Shaping an antibody interface against a GFA family protein

The target was a GFA family protein from Parvibaculum sp., possibly a single domain of it: MTVPFSGGCQCGAVRYEVSAEPLAVFLCHCRACQYESAGGPSVVVMVPEPAFKMTGTPKGHTVIADSGTPTTRCFCGECGTPLFGKPSGDFPFVMLRAGSMDDASWLKPHSTIWVSSAQPWAAISDDIPRFEGNPVM

The starting binder was an antibody Fv: VH: QVQLQQSGPELVRPGASVKISCKASGYTKTIHVLNWVKQRPGQGLEWIGWIIALDDVTKYNEKFKGKATLTVDKSSSTAFMQLSSLTSEDSAVYFCATRQTPTGEYWGQGTTVTVSS VL: DIVMTQAAFSNPVTLGTSASISCRSSKSAKQFFNVVPVYWYLQRPGQSPQLLIYRASNLESGVPDRFSGSGSGTDFALRISRVEAEDVGVYYCGQREDGLLTFGTGTKLELK

The two are predicted to dock like this:
Amino acid sequence: MTVPFSGGCQCGAVRYEVSAEPLAVFLCHCRACQYESAGGPSVVVMVPEPAFKMTGTPKGHTVIADSGTPTTRCFCGECGTPLFGKPSGDFPFVMLRAGSMDDASWLKPHSTIWVSSAQPWAAISDDIPRFEGNPVM
Amino acid sequence: QVQLQQSGPELVRPGASVKISCKASGYTKTIHVLNWVKQRPGQGLEWIGWIIALDDVTKYNEKFKGKATLTVDKSSSTAFMQLSSLTSEDSAVYFCATRQTPTGEYWGQGTTVTVSS
Amino acid sequence: DIVMTQAAFSNPVTLGTSASISCRSSKSAKQFFNVVPVYWYLQRPGQSPQLLIYRASNLESGVPDRFSGSGSGTDFALRISRVEAEDVGVYYCGQREDGLLTFGTGTKLELK
């Protein structure tokens, strides 16, 4: 586990650094995450927004998440790498996509969420809590 | 430091349209959600809608669909609200506002629109 | 369809005493990681609204600590521990949910 930690897109045009430990790590099976990842689950790393710093300018696409909250999915316009989701200004978190981290090997998933929309072929471990939608807590 | 500077007062006739601007400066974040709010004289605050500058996605209060149109010119960091088919009910002060976590929430000074014959 | 209800007037208060303003939502506010999307604003005469409290109980930067917020579910309150003359104005609660922003009806704080 390393703080600060960094990441970015494959081509290097967008880079970020996080100065706090993740608040949570989710394996998310919501439909929006399936569209973004072209599969499932998406490995989502929730960090405090004040701890997140970025250089470069991603492109974004805003969707209404399954929770009903508008969320902007940010990706590199040059190489297409998904980087993070940003819930509308009501939520002070940045939801990193673990595939954009320089080193994600130390991550420990806290729970599997949105299992209500998980595809039948997705493997879901019994070792961590499951939630039909967003976690309680 | 974020500042929102709105365009000046408008005196317009019924049936016309008006376009109000909100120029932003001092932004430190890539994702900006800009809200628009209406306040009639002596009345409360009424949310019109928001626009996300990054991808031009909008959300409107159902009451204002067809009345208000929100746009952004990214090159000038200026948001616009057009009000169409004006009536006396549209006479109000209109505010733009944005939240820049962690730096805070910022409101423009308001633009008074007066619809009179 | 969220409706946020406030009394139109607070009881008049004496400078230096406390005041409390209530807000009731028609729909229980959603929570995620203790984020409650309820906000408090003050609009002083002739001015733009000013955010005082975000996410039900968090003091906005630059706002005096005599302001505090509380509540959950459908019931929320703003408290001013020692009212000053600059606190006169109309207080609005707001709820941000499902991409919508709903303002309360407003409560005017009056001095005796």

Binder residues carry H: or L: for the heavy or light chain, target residues have no prefix, and numbering is sequential along each chain. Every structure and every effect on binding here came from computation, not experiment.

The site offered an edge around G60, H61 and T62, met by CDR-H2, and a hydrophobic patch including F26, M46, F91 and F93, covered by CDR-L1. Beside that patch lay the acidic D90. Each variant was compared with the parent sequence, meaning the best design up to that point.

We began with H:V57A, in CDR-H2, where the valine rested against T62. Predicted affinity went up sharply, and the variant became the parent sequence. Alanine still touched T62, while H:I52 left it and H:H32 gained a hydrogen bond to E49. The smaller side chain may have let the heavy chain settle more comfortably.

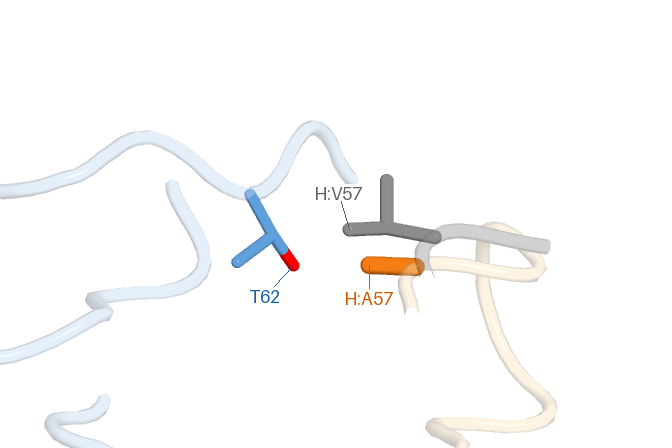
H:V57A beside T62, with the old side chain gray, the new one orange and target residues blue. The close-ups each come from a single predicted structure, whose polar contacts are dashed; the discussion ignores those that don't recur across predictions.

Next came L:Y54R with L:D98E. The framework tyrosine had no lasting target contact, and the CDR-L3 aspartate grazed S67 through P70. Swapped into the parent sequence, the pair severely impaired predicted binding. Arginine only brushed D90, glutamate only G68, and the H:H32 bond to E49 disappeared. A positive charge near D90 had produced no salt bridge, though neither substitution could be blamed individually.

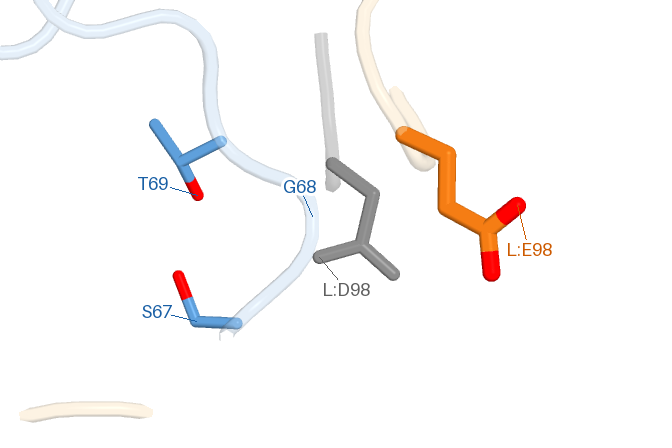
L:D98E with S67, G68 and T69.

H:D55T and H:R99Y replaced two charged residues. The aspartate lay against G60 and H61 and hydrogen-bonded to T62, including its backbone, while the CDR-H3 arginine formed a salt bridge with D90. As a result of the pair, much predicted affinity was lost. The complex could not be modelled with confidence, plausibly because two polar anchors had gone at once.

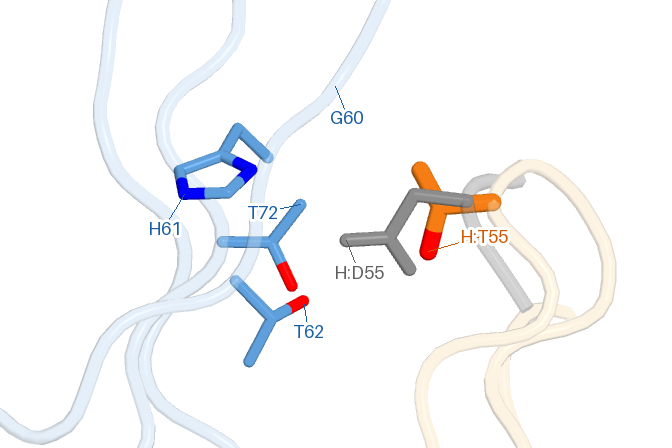
H:D55T laid onto the parent's pose, with G60, H61, T62 and T72.

L:P37L and L:R96F changed a CDR-L1 proline with no persistent contact and a CDR-L3 arginine that skimmed D90. In predicted binding, this variant was improved, and both substitutions were carried forward. Leucine lay against D90 and F91, phenylalanine covered S88 and G89, and L:F32 gained contact with F93 and M95. Together, the nonpolar side chains probably fitted this target loop more closely.

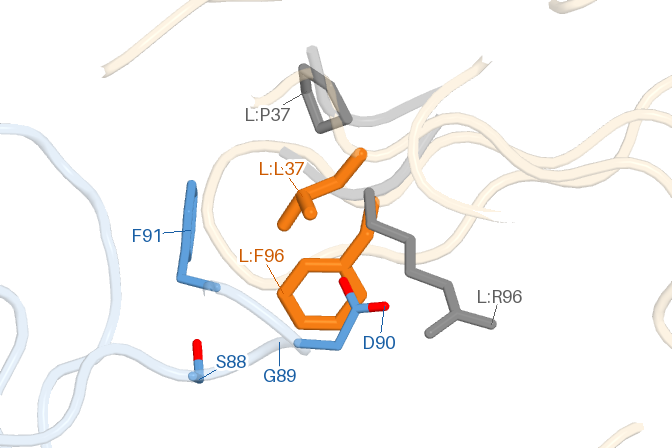
L:R96F and L:P37L with S88, G89, D90 and F91.

H:R99M then changed the arginine paired with D90 on its own. Against the target, this form was predicted to perform worse than the parent sequence. Methionine only grazed G89 and D90, and H:T101 lost a hydrogen bond to E49. A long but neutral side chain apparently could not replace the salt bridge.

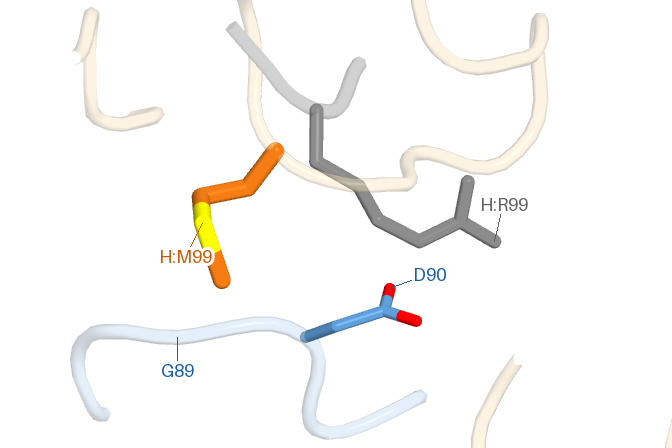
H:R99M with G89 and D90.

Another variant combined H:I31S, H:D55E and L:R55M. The isoleucine touched T72 and K86, the aspartate held T62, and the CDR-L2 arginine met P92 and bound D90 through a salt bridge and a backbone hydrogen bond. Predicted affinity fell steeply, and no reliable pose emerged. Lost packing, a longer acid and a missing positive charge could each have contributed.

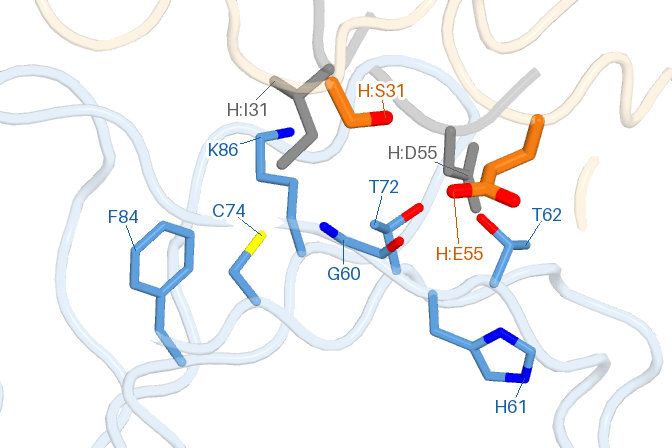
H:D55E and H:I31S with G60, H61, T62, T72, C74, F84 and K86.

L:F32Y added a hydroxyl to the CDR-L1 ring that touched F93, M95 and P135. Swapped into the parent sequence, it left predicted binding about the same and was not kept. Tyrosine lay against T69, P87, F91 and F93, while L:F33 picked up M95 and N134. This looked like an even trade of contacts.

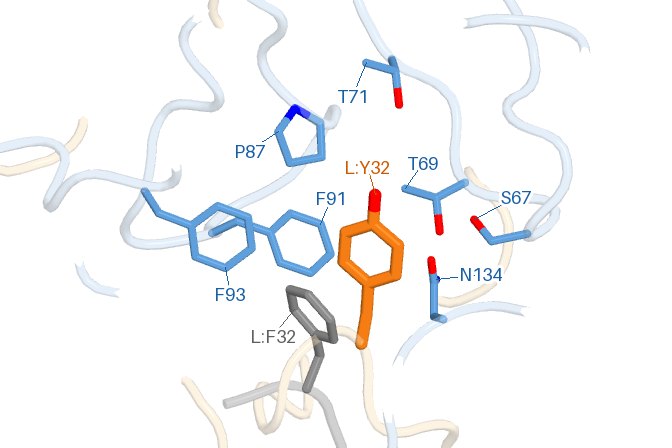
L:F32Y with S67, T69, T71, P87, F91, F93 and N134.

L:F32Y then returned alongside H:H32E and H:P102S. The CDR-H1 histidine hydrogen-bonded to E49, and the CDR-H3 proline had no regular partner. As a result of the three substitutions, predicted affinity was gained, and all entered the parent sequence. Glutamate formed a salt bridge with K86, despite sitting near the like-charged E49. Serine hydrogen-bonded to E49, and tyrosine sat much as it had alone, adding S67. Since L:F32Y alone had been neutral, the gain probably involved one or both heavy-chain changes.

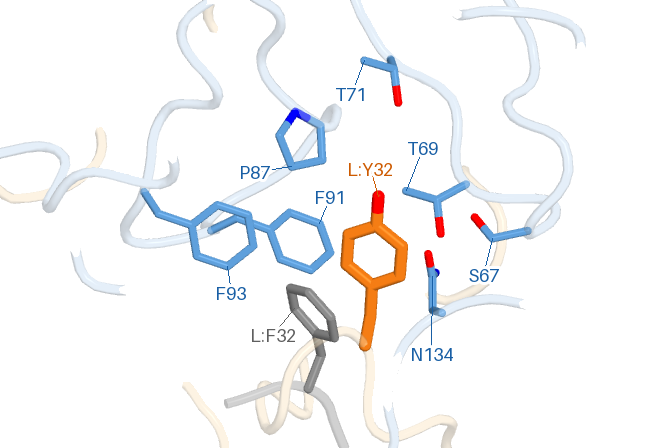
L:F32Y in the triple variant, with S67, T69, T71, P87, F91, F93 and N134.

L:Y54E changed only the framework tyrosine, which now brushed D90. In predicted binding, the variant was badly impaired. Glutamate also just brushed D90, but L:Y32 lost T69 and F93. Charge repulsion may have contributed, but the earlier arginine variant had also fared poorly, so the tyrosine might have been supporting nearby binding loops.

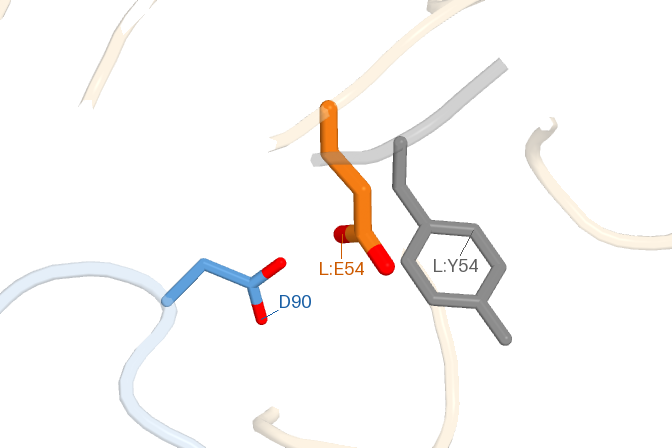
L:Y54E beside D90.

H:L54T altered the CDR-H2 leucine resting on G60. This form was predicted to perform far worse than the parent sequence. Threonine kept that contact and added a hydrogen bond to the G60 backbone, but the H:E32 salt bridge to K86 vanished. Leucine's larger nonpolar surface may have seated the heavy chain in a way the new bond could not.

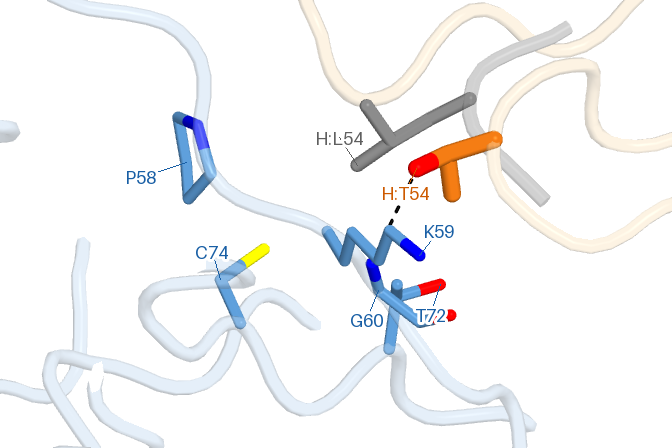
H:L54T with P58, K59, G60, T72 and C74.

L:R55K and L:D98S changed the arginine holding D90 and P92 and the aspartate skimming S67 through P70. Predicted affinity went down. Lysine touched D90 without the salt bridge or backbone bond, serine grazed I64 and G68, and L:Y32 lost several partners. Arginine's broad guanidinium group may have mattered beyond its charge, although the serine's share was unknown.

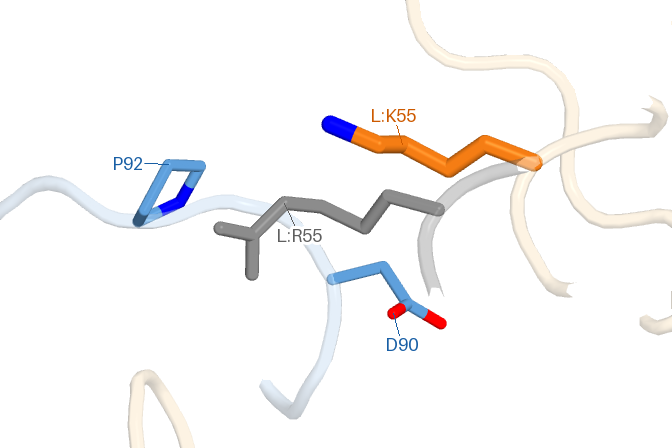
L:R55K with D90 and P92.

L:D98E and L:G99D changed that lightly touching aspartate and the adjacent glycine, which only grazed P70. Swapped into the parent sequence, they weakened predicted binding. The new aspartate pressed against P70, while glutamate stayed at the margin of S67 and G68. The contacts did not explain the decline, though burying a charge or losing glycine's flexibility could have been costly.

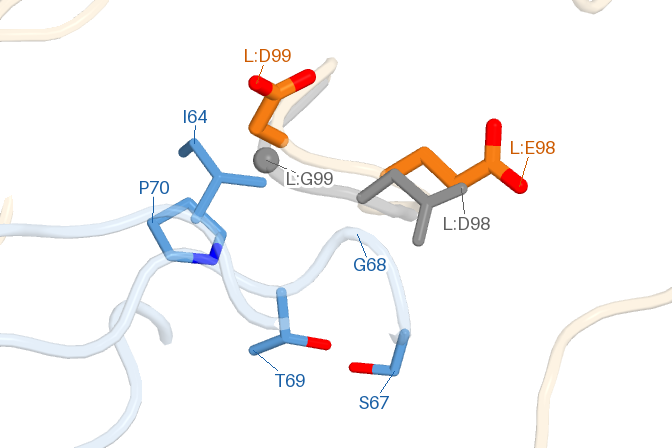
L:D98E and L:G99D with I64, S67, G68, T69 and P70.

H:T101S was then combined with L:F33E and L:N34R. The threonine touched E49, the asparagine touched M137, and the phenylalanine nestled among F26, M46, F93, M95, N134 and P135. As a result of these changes, a great deal of predicted affinity was lost. The pose shifted, with glutamate just reaching D66 and arginine V136, while serine bonded to E49 and touched P92. Replacing the ring in a hydrophobic patch with a charge was the likeliest cause, though it was not tested alone.

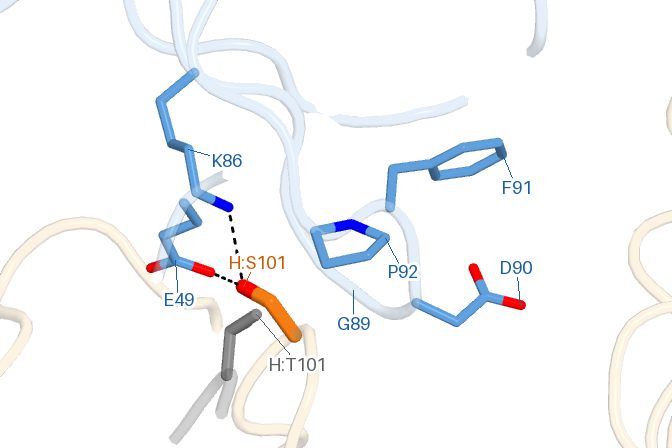
H:T101S with E49, K86, G89, D90, F91 and P92.

L:L37V and L:Y54W shortened the leucine on D90 and F91 and enlarged the tyrosine at the fringe of D90. In predicted binding, the variant was strongly impaired. Valine retained only F91, tryptophan leaned on D90, and L:Y32 lost T69, P87 and F93. Either change might have unsettled CDR-L1.

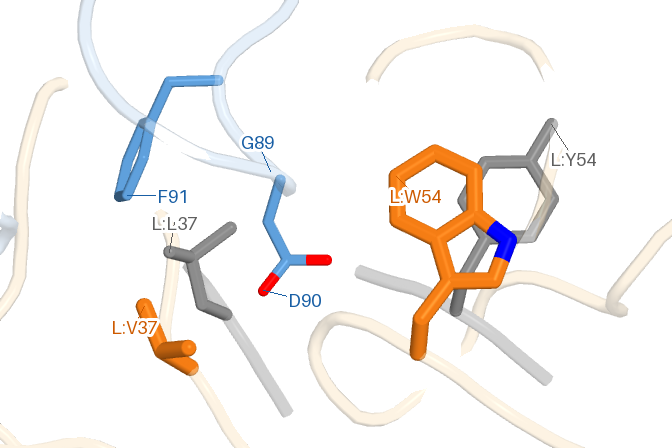
L:L37V and L:Y54W with G89, D90 and F91.

H:T101S was also paired with L:Y39D, changing the threonine against E49 and a tyrosine that lightly touched D90. This form was predicted to perform worse than the parent sequence. Aspartate made no lasting contact. Serine bonded to E49, but H:S102 lost its bond to that residue and H:K29 its salt bridge, so the exchange around E49 may have been unfavorable.

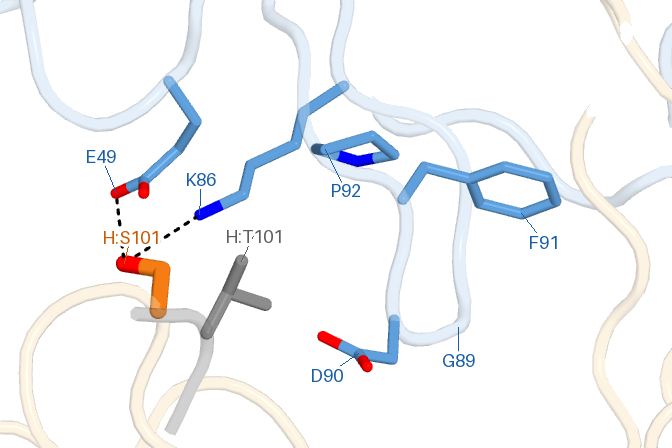
H:T101S in the variant with L:Y39D, shown with E49, K86, G89, D90, F91 and P92.

The best design therefore carried H:H32E, H:V57A, H:P102S, L:F32Y, L:P37L and L:R96F. It had a confidently modelled interface and was predicted to bind far better than the start: VH: QVQLQQSGPELVRPGASVKISCKASGYTKTIEVLNWVKQRPGQGLEWIGWIIALDDATKYNEKFKGKATLTVDKSSSTAFMQLSSLTSEDSAVYFCATRQTSTGEYWGQGTTVTVSS VL: DIVMTQAAFSNPVTLGTSASISCRSSKSAKQYFNVVLVYWYLQRPGQSPQLLIYRASNLESGVPDRFSGSGSGTDFALRISRVEAEDVGVYYCGQFEDGLLTFGTGTKLELK

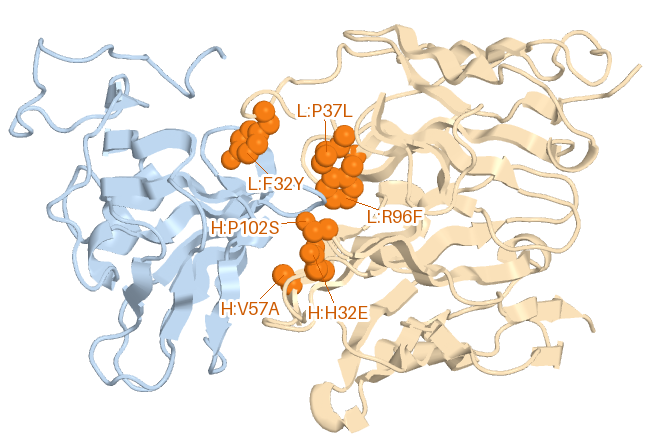
The final complex, with the target pale blue, the binder pale orange and side chains that differ from the start as orange spheres.

What, then, did this target want? On its hydrophobic patch and the adjoining loop, the predictions favored aromatic rings at L:32, L:33 and L:96 and leucine at L:37. They favored arginines at H:99 and L:55 to hold D90. Along G60 to T62, they favored leucine at H:54, a hydrogen-bonding aspartate at H:55 and a small alanine at H:57. Around E49 and K86, the preferred arrangement had glutamate at H:32 and serine at H:102, supported by H:K29, H:I31 and H:T101. Several of these preferences rested on combined substitutions.

The predictions argued against putting charge into the hydrophobic patch, removing the arginines at D90, or replacing L:Y54 despite its slight contact. Nor did they favor a new hydrogen bond when established interactions were lost in return.